The binder covers a patch of the phosphate-binding protein PstS where a helix, neighbouring strands and several loops meet. This surface mixes hydrophobic side chains with arginines and exposed backbone. All complexes described here are models, and every binding outcome is a prediction drawn from them, not a measurement.

Target sequence: MACCNSVIGGVVPVVNLPGIKPGELTLSGPVLGDIYLGKIVSWNAPAIAAINPSIKLPDRPIAVVRRLDGSGTTLIWTHYLAQANPEWKSKVGEGTSVHWPRGIGGRGNEGVATFVQHVPGAIGYVAWDFTKQNHMSYTAMVNASGAVVRPGPETFKAAAASADWSKSLFPILTNEPDSNAWPVVGATYVLLHSTQDKPVRGEETLKFLDWALTNGDKAAENMDYVPLPAAVVSEIRGQLRARVKTVPVKAVSGE

Starting binder: MSKLSYLDEEYIEYITEFIVDLIDKKLGKKGKINRKKLRKKLKKDFENGNEDVDIKELFEEFKED

Computed backbone of the complex, before any changes:
Amino acid sequence: MACCNSVIGGVVPVVNLPGIKPGELTLSGPVLGDIYLGKIVSWNAPAIAAINPSIKLPDRPIAVVRRLDGSGTTLIWTHYLAQANPEWKSKVGEGTSVHWPRGIGGRGNEGVATFVQHVPGAIGYVAWDFTKQNHMSYTAMVNASGAVVRPGPETFKAAAASADWSKSLFPILTNEPDSNAWPVVGATYVLLHSTQDKPVRGEETLKFLDWALTNGDKAAENMDYVPLPAAVVSEIRGQLRARVKTVPVKAVSGE
Amino acid sequence: MSKLSYLDEEYIEYITEFIVDLIDKKLGKKGKINRKKLRKKLKKDFENGNEDVDIKELFEEFKED
Repeated sequence: MACCNSVIGGVVPVVNLPGIKPGELTLSGPVLGDIYLGKIVSWNAPAIAAINPSIKLPDRPIAVVRRLDGSGTTLIWTHYLAQANPEWKSKVGEGTSVHWPRGIGGRGNEGVATFVQHVPGAIGYVAWDFTKQNHMSYTAMVNASGAVVRPGPETFKAAAASADWSKSLFPILTNEPDSNAWPVVGATYVLLHSTQDKPVRGEETLKFLDWALTNGDKAAENMDYVPLPAAVVSEIRGQLRARVKTVPVKAVSGE
Repeated sequence: MSKLSYLDEEYIEYITEFIVDLIDKKLGKKGKINRKKLRKKLKKDFENGNEDVDIKELFEEFKED
């Protein structure tokens, strides 16, 4: 299985707290980790109140929602939690699927969103574009610099701009130090089947991905995604072309 | 063993009924759902620490013809 990273997007905490507007509640990585560990169990907990002194927080249990399916969204989320919360790192770790300490499992962004939108007191995580499209109540976050930021193209761009692209063409961009950076950012991608044993079909797939990498910038921006830097696109295209050269071209009609 | 045991029973009942209602009434016109069996399965799953709720899978398992 080969992956081609096509755009950069944010993963956001979403909540169901009647009377609290989207972006009004602020959470931090350490607090999020403690919520998902089950150490913080009520919305009026002192740790949450300390970040939100101007909000009257309800005395309401936190219903944690997580994914039941393996996903890149979960990898980005758990990578961030492991960076921000030492106990999460040591007890749970990170992955596309983890052993969740708490929470009800929903399938996909839709499953998580469905539970969060209908269960008062719920918290979950979904992709930003899904959050916008469904008018979900997202939170603000305290980033690595200590600044309070809200999700959007500018805060995702700040995270992408501070990344060390020399180490990876597919970085997880969590907890970046820029004061404007949204802290839970990562790549969305198109999966290439590593079982491409039909050279003609494989080449057509690579041509489509090459086209998408060069022509997808406007579509990505329209959905609040950040296009990849040109140098990164060039490097990915070079690696794709190298793979095409090593795969035999399918002979005529022998298809 | 339940990863929901930190929530009180009334709240867990609310979540259970929401799932039953969602599967039965809001997602599909593909048939009827055996609400009683679905509710019983969800309660048993939650008691046994199985909190994965796949709406489409549960619909297929508990639909009636």

The binder meets PstS through its first two helices and a later loop. Each mutant is built on and compared with the reference, the best design so far. All edits are to the binder.

## Mutant 1: p.Tyr14Phe/p.Phe46His

Tyr14, in helix 2, hydrogen-bonds to the backbone of the target's His118 and rests against Pro120. Phe46, in helix 3, has no lasting contact with PstS.

Predicted affinity decreases sharply, and the reference stays. The mutant cannot be placed reliably on the target. Losing the tyrosine hydroxyl could matter, but so could disturbing helix 3.

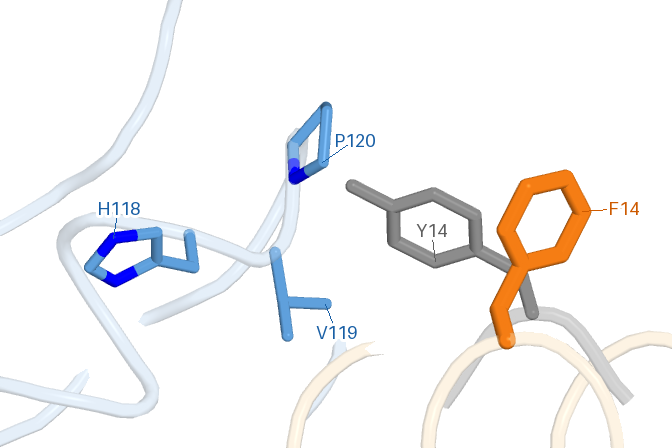
The p.Tyr14Phe edit, laid onto the earlier pose beside His118, Val119 and Pro120, with the old side chain gray, the new one orange and target residues blue. Throughout, dashed lines are the polar contacts of just the one model drawn; the text goes by what most predictions agree on, which may be fewer bonds.

## Mutant 2: p.Lys3Glu/p.Ile55Met

Lys3, in helix 1, lies against the target's Trp100, Pro101 and Arg102. Ile55, in helix 4, makes no consistent contact.

This is a better predicted binder and becomes the reference. Glu3 leaves the surface, while Met55 reaches the target's Thr114 and Phe115. The binder shifts, and its Tyr14 now hydrogen-bonds to Arg60 and the Pro120 backbone of PstS. Methionine's longer reach may help, though either edit could drive the gain.

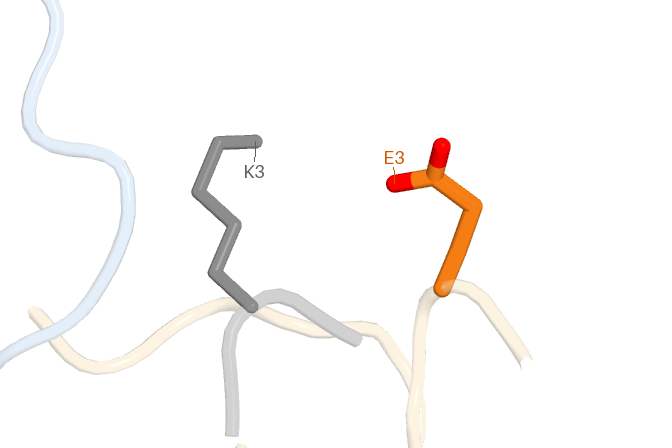
The p.Lys3Glu edit, with the old binder laid onto the new pose and no target residue close enough to draw.

## Mutant 3: p.Glu17Lys/p.Leu27Phe

Glu17 and Leu27 both belong to helix 2, and neither engages PstS.

The predicted effect is positive, so both edits are carried forward. The new side chains also stay off the target, leaving the gain unexplained by contacts.

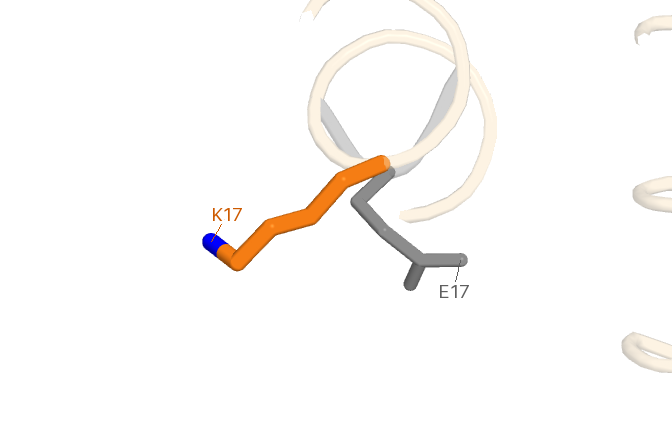
The p.Glu17Lys edit, with no target residue within drawing range.

## Mutant 4: p.Lys43Ile/p.Glu51Met

Lys43, in helix 3, is outside the interface. Glu51, in the loop, lies against the target's Gly103, hydrogen-bonds to its backbone and pairs backbone to backbone with Gly105.

Predicted affinity decreases, and both edits are dropped. Ile43 makes no contact. Met51 keeps the Gly105 pairing and touches Ile104, but the Gly103 hydrogen bond disappears, as does the binder's Tyr14 bond to Arg60. Hydrophobic contact may be a poor trade for these polar links.

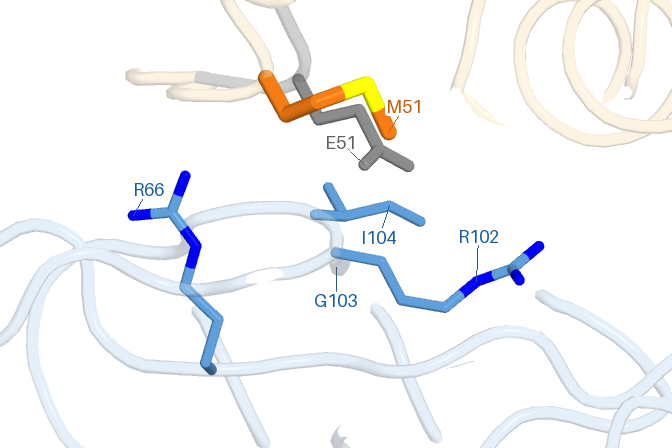
The p.Glu51Met edit near the target's Arg66, Arg102, Gly103 and Ile104.

## Mutant 5: p.Gly28Ser/p.Lys43Ile

Neither Gly28, in helix 2, nor Lys43 holds a contact with PstS.

The pair gives a better predicted binder and a new reference. Both positions remain outside the interface, though serine might steady the helix more than glycine. Since Ile43 is tolerated here, Met51 is the likelier liability in mutant 4.

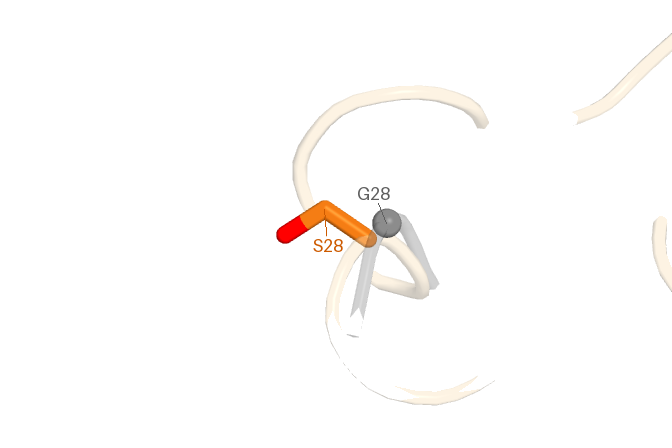
The p.Gly28Ser edit, with no target residue near enough to show.

## Mutant 6: p.Phe18Glu/p.Glu51Tyr

Phe18, in helix 2, sits against the target's Val119 and Pro120. Glu51 has its bonds to Gly103 and Gly105 and also touches Arg102.

The predicted effect is strongly negative, and the reference stands. Glu18 retains only Val119, while Tyr51 loses Arg102 and the Gly103 hydrogen bond. A charge probably suits the nonpolar patch under position 18 badly, but both edits may contribute.

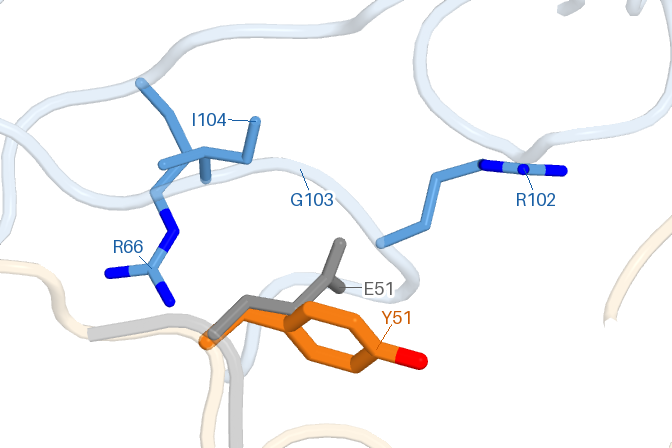
The p.Glu51Tyr edit beside Arg66, Arg102, Gly103 and Ile104 of PstS.

## Mutant 7: p.Leu7Phe/p.Leu22Met

Leu7, in a loop, only grazes the target's Arg102. Leu22, in helix 2, nestles against Thr114, Phe115 and His118 on the target helix.

This mutant is a much poorer predicted binder and is discarded. Phe7 finds no partner, Met22 keeps leucine's neighbours, and the pose shifts. The contacts offer no clear cause.

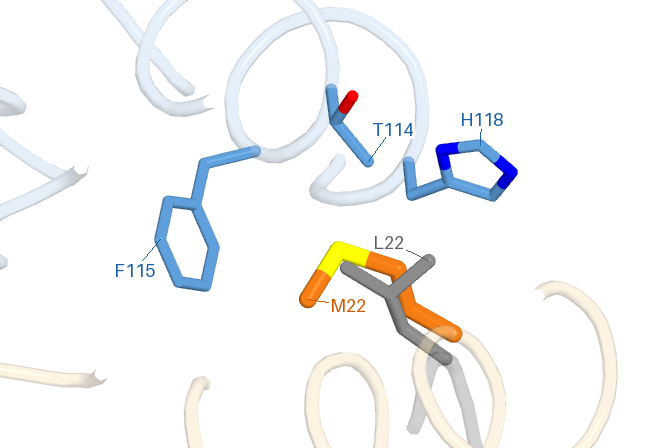
The p.Leu22Met edit facing the target's Thr114, Phe115 and His118.

## Mutant 8: p.Leu22Phe/p.Met55Phe

Leu22 and Met55 share the target's Thr114 and Phe115, with Leu22 also reaching His118.

Predicted affinity decreases steeply, so neither edit is kept. Phe55 preserves methionine's contacts, but Phe22 touches only Thr114. The binder's Phe18 moves toward Phe115 and His118, and Tyr14 loses its hydrogen bonds. Two added rings may crowd this spot and displace helix 2.

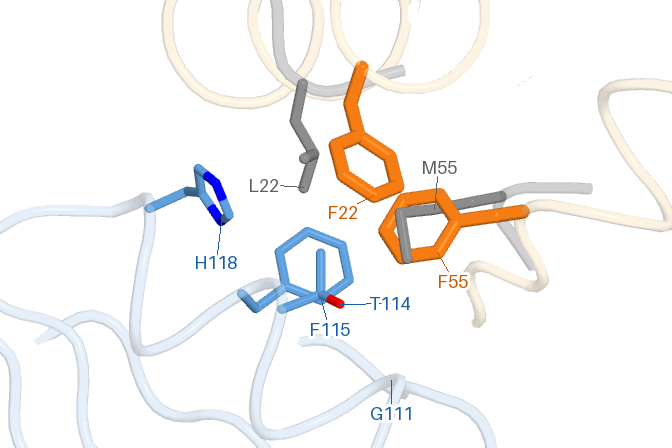
The p.Leu22Phe/p.Met55Phe edits around the target's Gly111, Thr114, Phe115 and His118.

## Mutant 9: p.Met1Phe/p.Tyr14Phe

Met1 is free of the target. Tyr14 hydrogen-bonds to the target's Arg60 and the backbone of Pro120.

The predicted effect is heavily negative, and the reference is unchanged. Again no dependable pose emerges. With Phe14 common to this mutant and mutant 1, suspicion falls on a ring that cannot make tyrosine's hydrogen bonds.

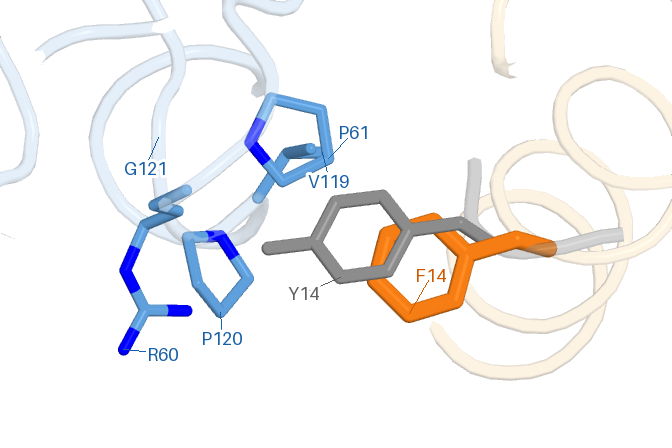
The p.Tyr14Phe edit near the target's Arg60, Pro61, Val119, Pro120 and Gly121.

## Mutant 10: p.Tyr6Lys/p.Leu22Ile

Tyr6, in helix 1, touched PstS at the start but no longer does. Leu22 still meets the target's Thr114, Phe115 and His118.

Predicted affinity increases, making this the reference. Lys6 stays clear of the target, and Ile22 keeps Phe115 and His118 while releasing Thr114. Isoleucine's branching may fit better, or the benefit may come from replacing an unused aromatic ring with lysine.

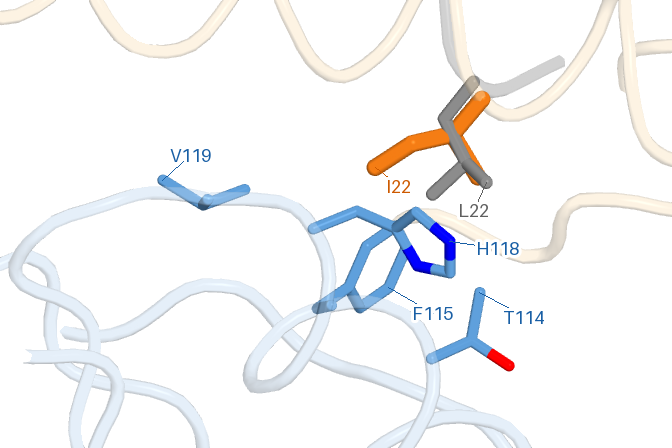
The p.Leu22Ile edit beside the target's Thr114, Phe115, His118 and Val119.

## Mutant 11: p.Glu51Ser/p.Asp52Glu

Glu51 bonds to the target's Gly103 and Gly105. Its loop neighbour Asp52 forms a salt bridge with Arg66 and leans on Leu68.

The result is a far poorer predicted binder, which is set aside. Ser51 keeps its predecessor's hydrogen bonds and adds one to Arg66, but Glu52 loses the salt bridge. The binder's Val53 also unpairs from Gly105, and its Lys26 parts from Glu110. Side-chain length, as well as charge, may matter at position 52.

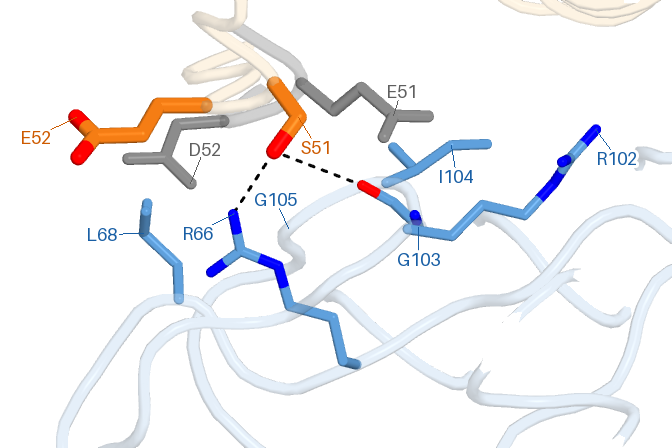
The p.Glu51Ser/p.Asp52Glu edits with the target's Arg66, Leu68 and Arg102 through Gly105.

## Mutant 12: p.Glu51Pro/p.Asp52Leu

The same loop pair changes: Glu51, bonded to the target's Gly103 and Gly105, and Asp52, paired with Arg66.

Predicted affinity decreases greatly, and the reference holds. Modelling yields no trustworthy placement. Proline constrains the backbone and lacks an amide hydrogen, while leucine cannot form a salt bridge, so either could unseat the loop.

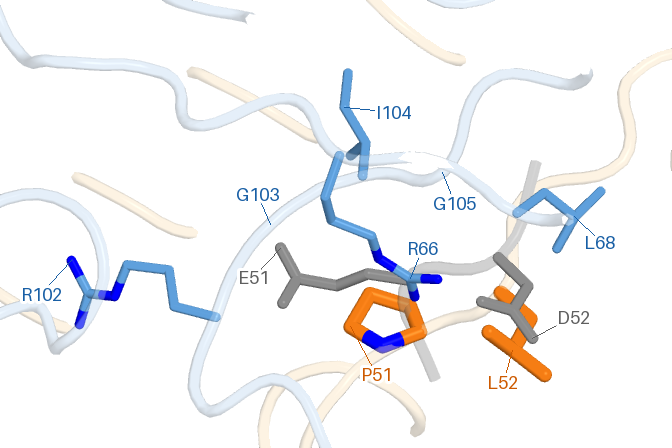
The p.Glu51Pro/p.Asp52Leu edits near the target's Arg66, Leu68 and Arg102 through Gly105.

## Mutant 13: p.Ile22Thr/p.Met55Phe

Ile22 contacts the target's Phe115 and His118, and Met55 contacts Thr114 and Phe115.

The predicted effect is large and negative, so the edits are abandoned. Thr22 holds only His118, Phe55 keeps methionine's partners, and the binder's Ile19 loses Ile104. Threonine may be too small and polar to cover Phe115, although Phe55, shared with mutant 8, is also suspect.

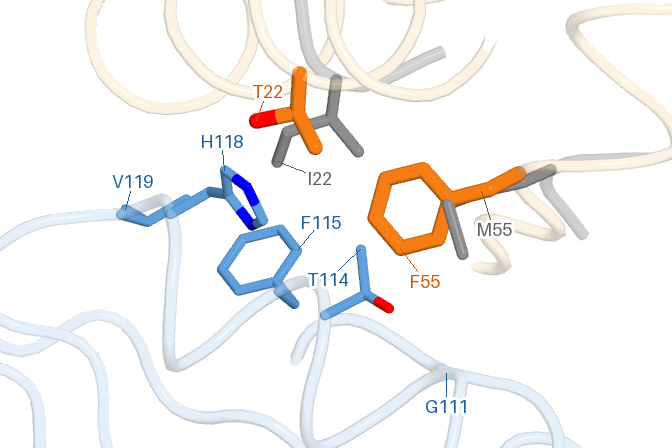
The p.Ile22Thr/p.Met55Phe edits by the target's Gly111, Thr114, Phe115, His118 and Val119.

## Mutant 14: p.Met1Asn/p.Tyr14Gly

Met1 remains outside the interface. Tyr14 rests on the target's Pro61 and bonds to Arg60 and Pro120.

This is a poorer predicted binder and is not retained. Neither new residue engages PstS. The loss is milder than with Phe14, so the missing hydroxyl may be only part of the story: a ring without it could be worse than no side chain, though the accompanying edits differ.

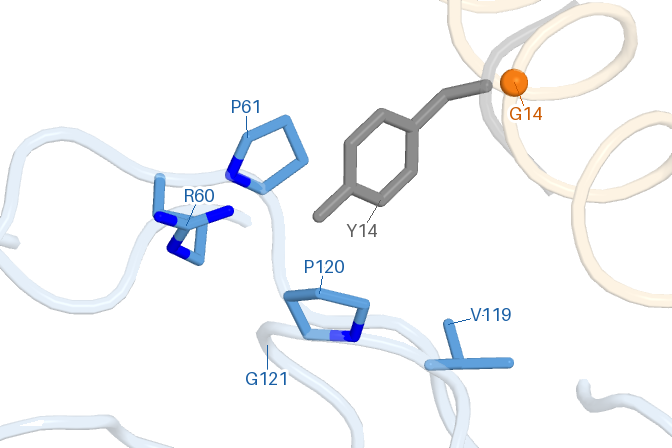
The p.Tyr14Gly edit beside the target's Arg60, Pro61, Val119, Pro120 and Gly121.

## Mutant 15: p.Ile22Phe/p.Glu51Tyr

Ile22 lies against the target's Phe115 and His118, while Glu51 ties the loop to Gly103 and Gly105.

Predicted affinity decreases by a wide margin, and the reference remains. Phe22 trades Phe115 for Thr114, and Tyr51 merely brushes the surface, without glutamate's hydrogen bonds. Each edit has appeared in another unfavorable pair, suggesting that these sites accommodate large rings poorly.

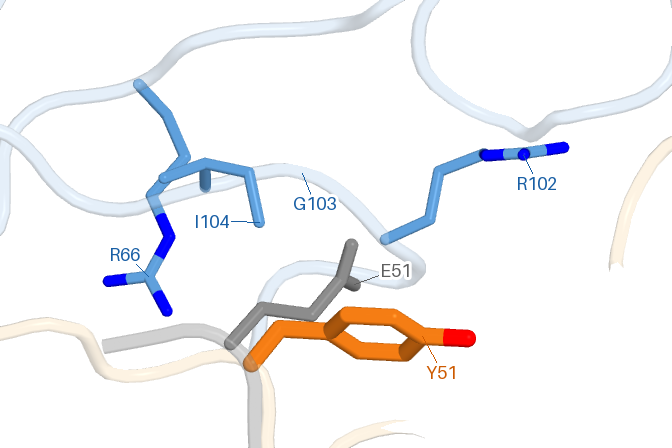
The p.Glu51Tyr edit near the target's Arg66, Arg102, Gly103 and Ile104.

## What PstS asks of a binder

The best design is mutant 10, which also carries the edits of mutants 2, 3 and 5. It is a far better predicted binder than the start, with a confidently modelled interface.

Final binder: MSELSKLDEEYIEYITKFIVDIIDKKFSKKGKINRKKLRKKLIKDFENGNEDVDMKELFEEFKED

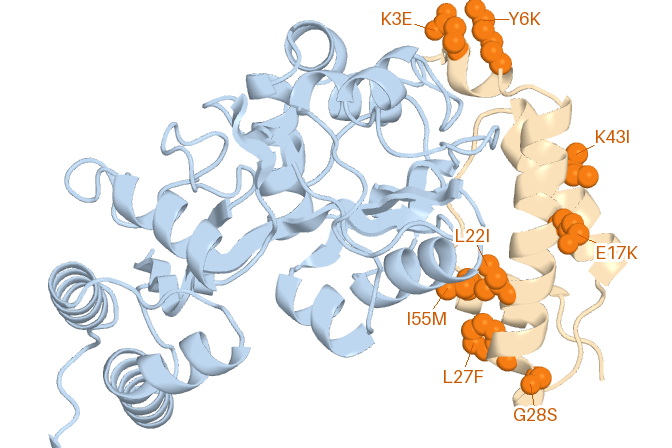
The whole final complex, with PstS pale blue, the binder pale orange and side chains that differ from the start as orange spheres.

The predictions favor a hydrophobic centre. The binder's Ile15, Ile19 and Val53 cover the target's Ile104, with the latter two also meeting Phe115, and Phe18 lies on Val119 and Pro120. Against the target helix, medium-sized aliphatic residues fare best: isoleucine at binder position 22 and methionine at 55.

Around that centre, the models favor precise polar partners. The binder's Tyr14 bonds to Arg60 and the Pro120 backbone, while Glu51 and Val53 pair with the backbone of Gly105. Asp52 and Asp54 answer the target's Arg66 and Arg107, and Lys26 answers Glu110.

Because the edits came in pairs, individual blame is uncertain. Still, the predictions argue against replacing Tyr14, Glu51 or Asp52, putting a charge at 18, shrinking 22 to threonine, or placing phenylalanine at 22 or 55.